# Ranking nanobody variants against 5-hydroxyisourate hydrolase

The target is 5-hydroxyisourate hydrolase from Actinomycetota: MSKLSTHILNTSNGLPAAGVKVTYRANGVIVASALTNSDGRVENLLNGAALTTGKHTLTFEVSGYFAAQEQESFFSDINVDFLVNDLNRNYHVPLLLSPFSFTTYRGS

The starting nanobody, numbered sequentially along its chain, is: QLQLVESGGGLVQAGGSMRLSCAASGSIIDSFIGWHRQAPGKQRELVAAIFIDFIHYDDSVKGRFTISRDNTKNTVYLQMNSLKVEDTAVYYCARVDLDGTGGTYWGQGTQVTVSS

Computed backbone of the complex, before any changes:
């Protein structure tokens, strides 16, 4: 079965971002919600569900994370929409996160 | 498995320069490498970081410190110019692998002492 994973790195302190809530939607339907672990990862957001084609969304709830760090942040939630066309591969969507900017990409 | 070895620390006068090296035992091409420092009685703090073309500096070192890397030597450098007594600390490199299987790794640290 394919996996969908993420990894969040706080680029302002150079460390993984633990305890960030990540919600995965496939074609608008919530499939899973999880907190990043101590290494800043959610290992598999599919949680036993089959990967489907179409529009997929990761929602990163970052405001609570920055509030717990006593940091001001521009963001409340970060939504990343991406397309899945190949059902026979894993998908890894890292987030490089700082209080006022982010970068995401299709990782390895 | 992976090891990081810092070198280049020592004693230097205020206003002077020093270059730190962080040598990794494996490829760093897909790694986020950060230089952190810890002054006596203080928490460890990020000083500078590099990932591919992304470069970050703490405000306290902007314009004075330069981070760079040599992927053929699997080494990251921190060039420190215009050093201040406040830069005195143990300097650590940290490596965060951003692939699906990697972790976070720390070196043992190198002492930098800036005398007035």

Every structure and effect on binding here is a computed estimate, presumably a sensible one, and none has been measured.

## Step 1: F54Y/G103D

What happens if the binder gains a hydroxyl in CDR2 and a carboxylate in CDR3?

Prediction: F54Y/G103D ranks far worse than the start. Binder F54 originally rests against target T11, and binder G103 grazes target D39, but the variant cannot be placed reliably. Repulsion between the new aspartate and D39 is plausible, though either mutation could be responsible.

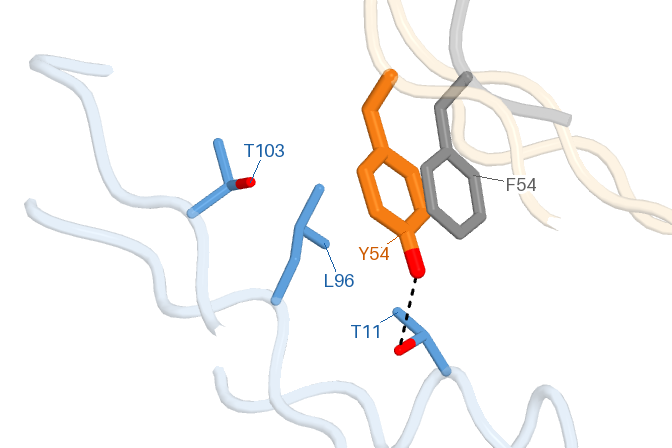
F54Y is shown with target T11, L96 and T103, the old side chain in gray, the new in orange and the target residues in blue. Here and below, any dashes link polar atoms that lie close in one sampled model; some don't hold up in repeat predictions, and the text doesn't count them.

## Step 2: V96S

Can serine stand in for valine in the binder's CDR3?

Prediction: V96S lowers predicted affinity. The valine lies against target L9, and with serine the binding arrangement becomes uncertain. A small polar group is probably a poor partner for that leucine.

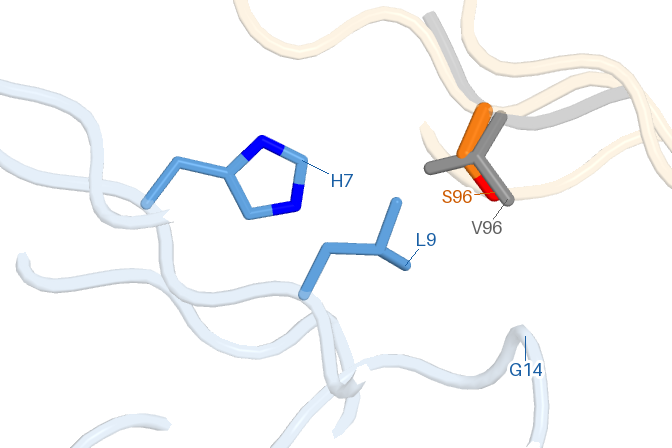
V96S is shown with target H7, L9 and G14.

## Step 3: T101Y

What does an aromatic ring do at CDR3 position 101?

Prediction: T101Y ranks about the same and is not kept. Threonine only brushes target R41, while tyrosine brushes both R41 and target K3. This side chain seems too peripheral to matter much.

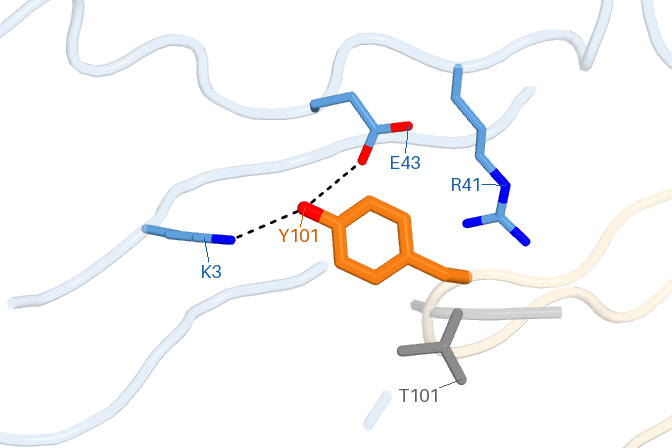
T101Y is shown with target K3, R41 and E43.

## Step 4: L98F

How does phenylalanine compare with leucine at CDR3 position 98?

Prediction: The L98F variant is predicted to bind more weakly. Leucine nestles against target H7, L9 and L96, with a backbone hydrogen bond to target H92. Phenylalanine keeps these, reaches target P94 and adds backbone bonds to target H7 and R41, but binder D99 loses its backbone bond to R41. Fitting the ring may shift the loop at a cost the new contacts do not repay.

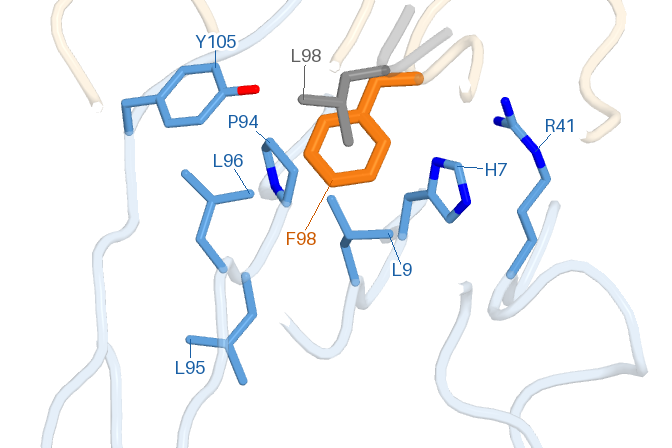
L98F is shown with target residues including H7, L9, P94 and L96.

## Step 5: F54T/D97Y

Suppose CDR2 gives up a ring while CDR3 gains one. What follows?

Prediction: F54T/D97Y ranks far worse. In the working design, binder F54 meets target T11 and binder D97 has a backbone hydrogen bond to target R41. The variant yields no dependable complex, and the two effects cannot be separated.

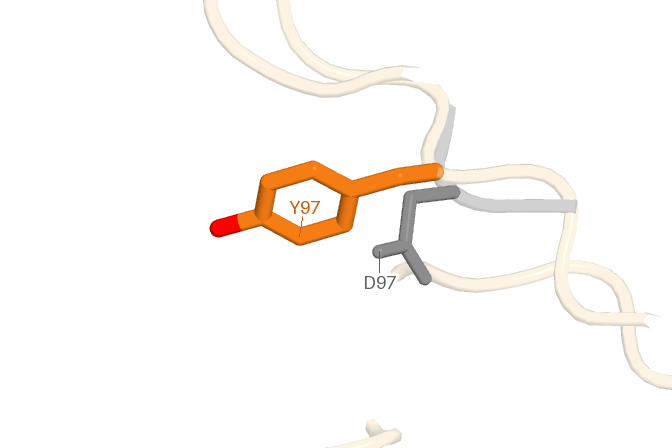
D97Y is shown, with no target residue near enough to draw.

## Step 6: F32H

Is one ring as good as another in CDR1?

Prediction: With F32H, predicted affinity is far lower. Binder F32 covers target L9, T11 and G14, whereas the histidine variant has no clear placement. This patch appears to favor a large nonpolar face over a smaller, polar ring.

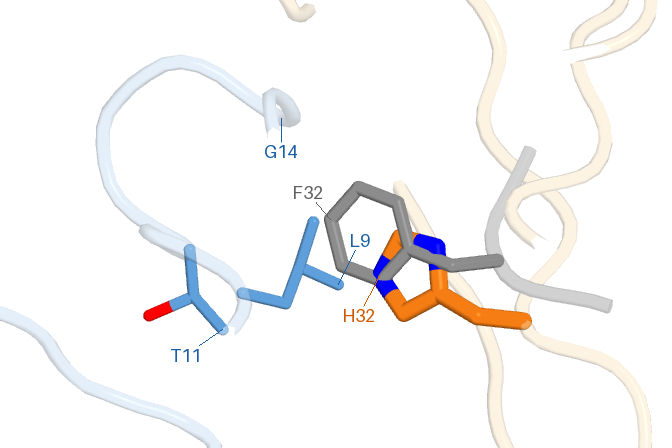
F32H is shown with target L9, T11 and G14.

## Step 7: I52R

What comes of a long, positively charged side chain in CDR2?

Prediction: I52R ranks better and enters the working design. Isoleucine has no lasting contact with the target, while arginine just reaches target Y105. Arginine can interact well with aromatic rings and tolerates solvent better than isoleucine, but so faint a contact does not establish the cause.

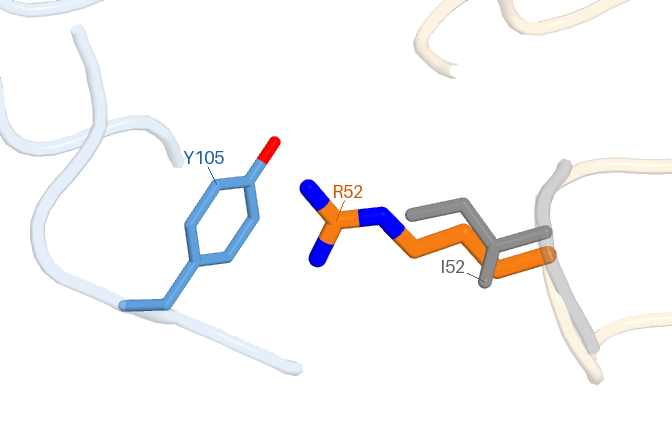
I52R is shown with target Y105.

## Step 8: D99N

Does the negative charge at CDR3 position 99 matter?

Prediction: D99N leaves predicted affinity essentially unchanged, so aspartate stays. Both residues make a backbone hydrogen bond to target R41, which suggests that the charge contributes little.

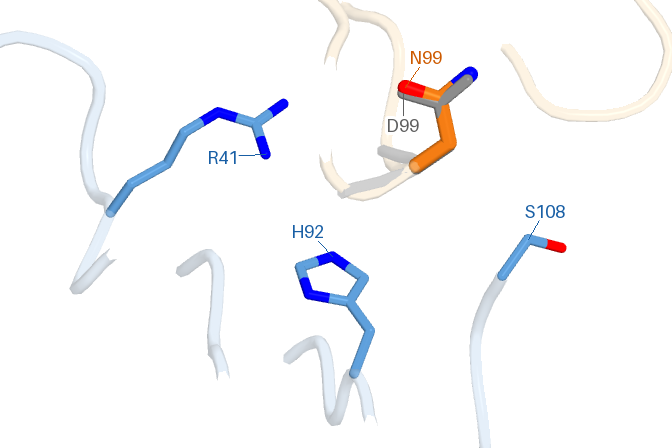
D99N is shown with target R41, H92 and S108.

## Step 9: F32V/D99N

What if that asparagine comes with a valine in CDR1?

Prediction: F32V/D99N ranks far worse. The model can no longer position the binder with confidence. Since D99N alone is neutral, F32V is the likely cause: valine is nonpolar but probably too short to span target L9, T11 and G14.

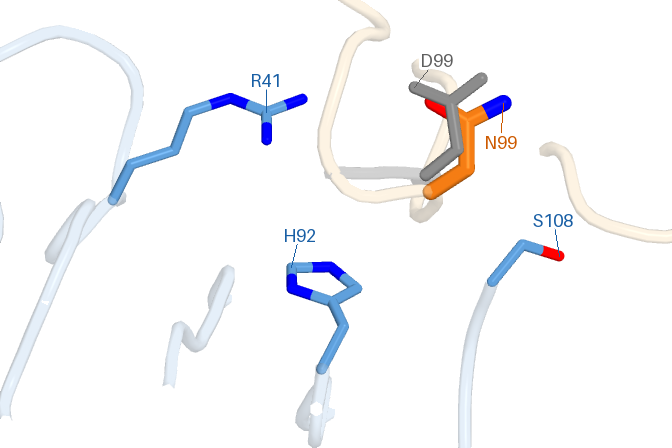
The D99N mutation of this pair is shown with target R41, H92 and S108.

## Step 10: D97S

How does serine fare in place of aspartate at CDR3 position 97?

Prediction: Predicted affinity is lower with D97S. Serine keeps the backbone hydrogen bond to target R41 and adds one to target H7, but binder G100 loses its own bond to R41. The aspartate may therefore help shape the loop for its neighbors.

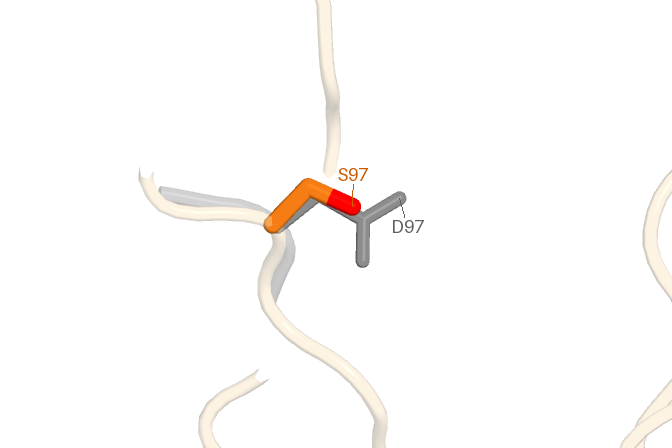
D97S is shown, with no target residue within drawing range.

## Step 11: G100A

What difference does one methyl group make in CDR3?

Prediction: The G100A variant is predicted to bind far more tightly and becomes the working design, retaining I52R. Alanine preserves glycine's backbone hydrogen bonds to target R41 and S108. It also settles against target H92 and gains a backbone bond to it, although binder L98 loses touch with target H7. The methyl probably fills a small space and may also stiffen the loop.

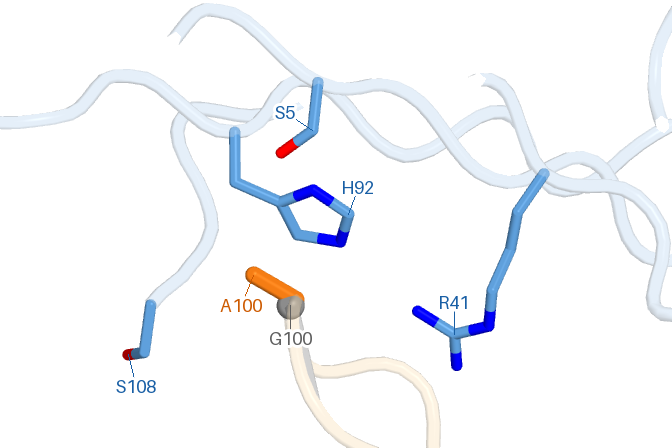
G100A is shown with target S5, R41, H92 and S108.

## Step 12: D99S/T104E

What happens when CDR3 loses a negative charge at 99 and gains one at 104?

Prediction: D99S/T104E ranks worse. Serine keeps aspartate's contacts with target R41 and S108. Glutamate loses threonine's hydrogen bond to target D39 and merely skims target P16. Binder F51 gains contact with target Y105, but framework H36 and L46 part from target G14, and framework W106 from target L15. An acid near D39 could explain this, though neither mutation is tested alone.

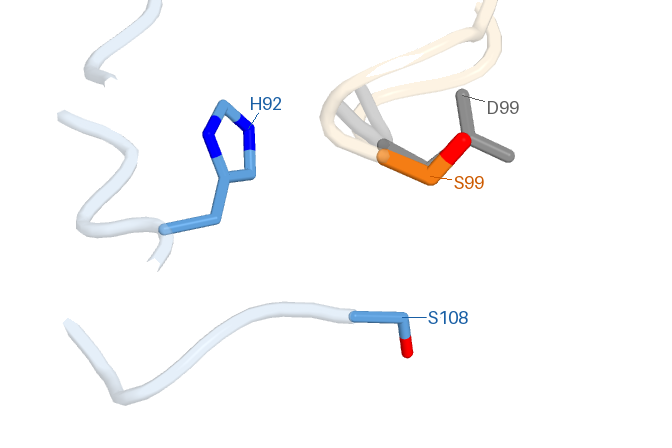
D99S is shown with target H92 and S108.

## Step 13: A100Y/G102K

How does CDR3 respond when two small residues become large?

Prediction: A100Y/G102K gives far lower predicted affinity. Tyrosine still touches target H92 and S108, while lysine lies along target R41 and forms a salt bridge with target E43. However, both positions lose their backbone hydrogen bonds to the target, and binder T104 loses its bond to target D39. These losses apparently outweigh the bridge and further contacts gained with target H7 and Y105.

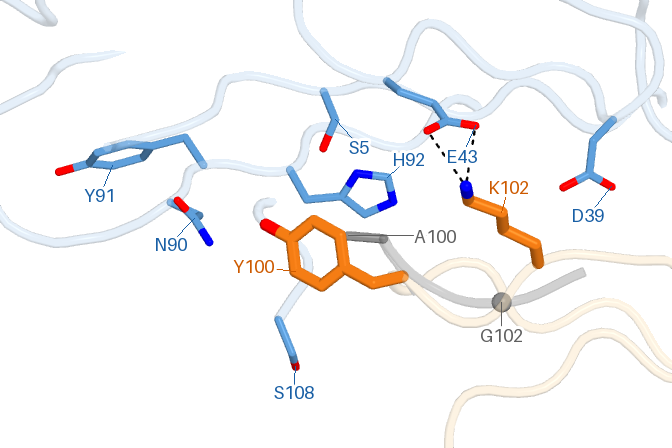
A100Y/G102K is shown with target residues including D39, E43, H92 and S108.

## Step 14: L98M/D99S

What if serine at 99 is paired with methionine next door?

Prediction: L98M/D99S ranks better, and both mutations join the working design. Methionine keeps the contact with target L9 and the backbone bond to target H92, while trading target L96 for H7. Serine holds the backbone bond to target R41 but leaves target S108, and binder F51 meets target Y105. Methionine's flexibility may suit this site, but the gain belongs to the pair.

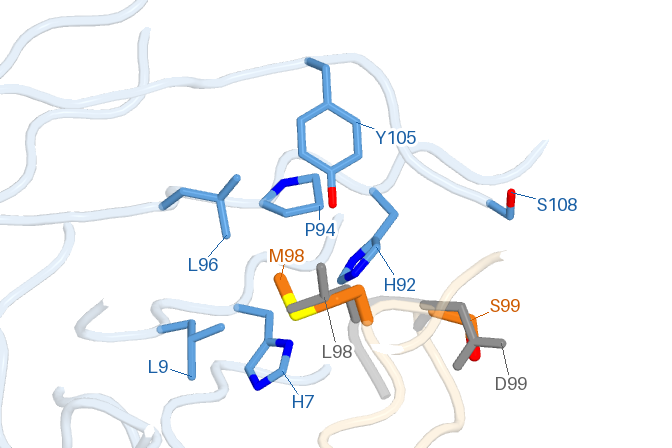
L98M/D99S is shown with target residues including H7, L9, H92, L96 and S108.

## Step 15: M98H

Can histidine take methionine's place?

Prediction: The M98H variant is predicted to bind far more weakly. Histidine hydrogen-bonds to target H7 and newly touches target P94, L95, L96 and Y105, yet it gives up target L9. Burying a polar ring among largely nonpolar residues is probably costly. As with phenylalanine, wider contact does not bring a better rank.

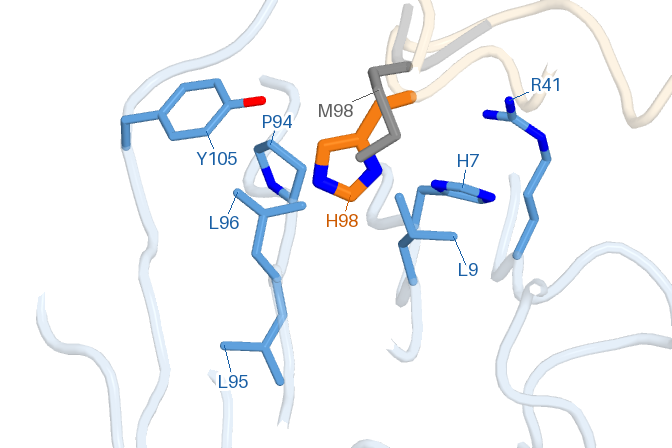
M98H is shown with target residues including H7, L9, P94, L96 and Y105.

## Step 16: F32L/M98L

What does leucine do at both binder positions 32 and 98?

Prediction: F32L/M98L ranks far worse. Binder L98 regains target L96, but binder L32 reaches only target L9, leaving T11 and G14. Framework H36 also loses G14. The missing ring fits the other results at position 32, although reverting methionine may contribute too.

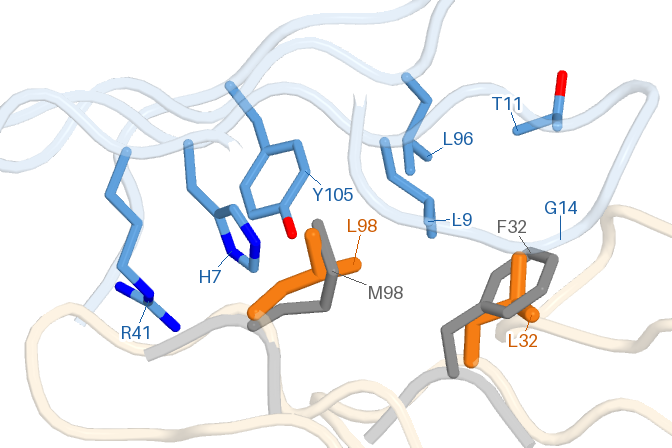
F32L/M98L is shown with target residues including H7, L9, T11, G14 and L96.

## The final design and what the target favors

The best design carries I52R/L98M/D99S/G100A, ranks far better than the start and has a confidently predicted interface.

Its sequence is: QLQLVESGGGLVQAGGSMRLSCAASGSIIDSFIGWHRQAPGKQRELVAAIFRDFIHYDDSVKGRFTISRDNTKNTVYLQMNSLKVEDTAVYYCARVDMSATGGTYWGQGTQVTVSS

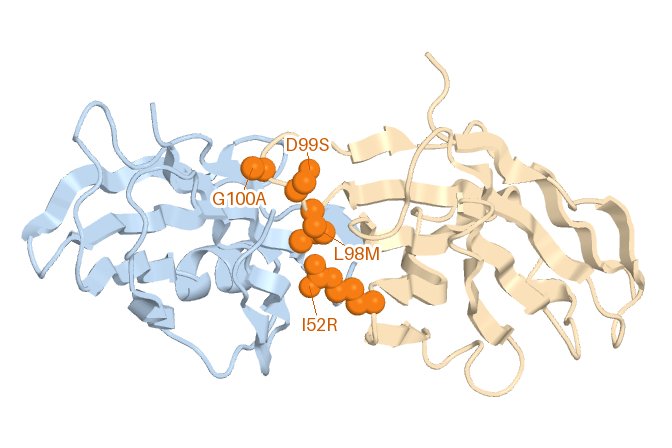
The whole final complex shows the target in pale blue and the binder in pale orange, with side chains that differ from the start as orange spheres.

The predictions favor nonpolar cover for the target stretch from L9 to L15. Binder F32 does best as phenylalanine, and V96 does better than a polar serine. Binder F54 and framework H36, L46 and W106 extend this surface, while binder F51 meets target L96 and Y105, though none of these is varied alone. At binder position 52, arginine is preferred to isoleucine.

In CDR3, the predictions favor a loop that keeps its backbone hydrogen bonds to target R41, H92 and S108. That means aspartate at 97, a flexible nonpolar chain at 98, best as methionine alongside S99, and alanine at 100, the clearest single gain. Binder G102 and T104 add bonds to target R41 and D39, while positions 99 and 101 tolerate some change.

The changes to avoid are a smaller or polar residue at binder position 32, a ring at 98, bulk at 100 and 102 together, and possibly acids near target D39. New contacts are a poor trade in these predictions when they cost the loop its existing hydrogen bonds.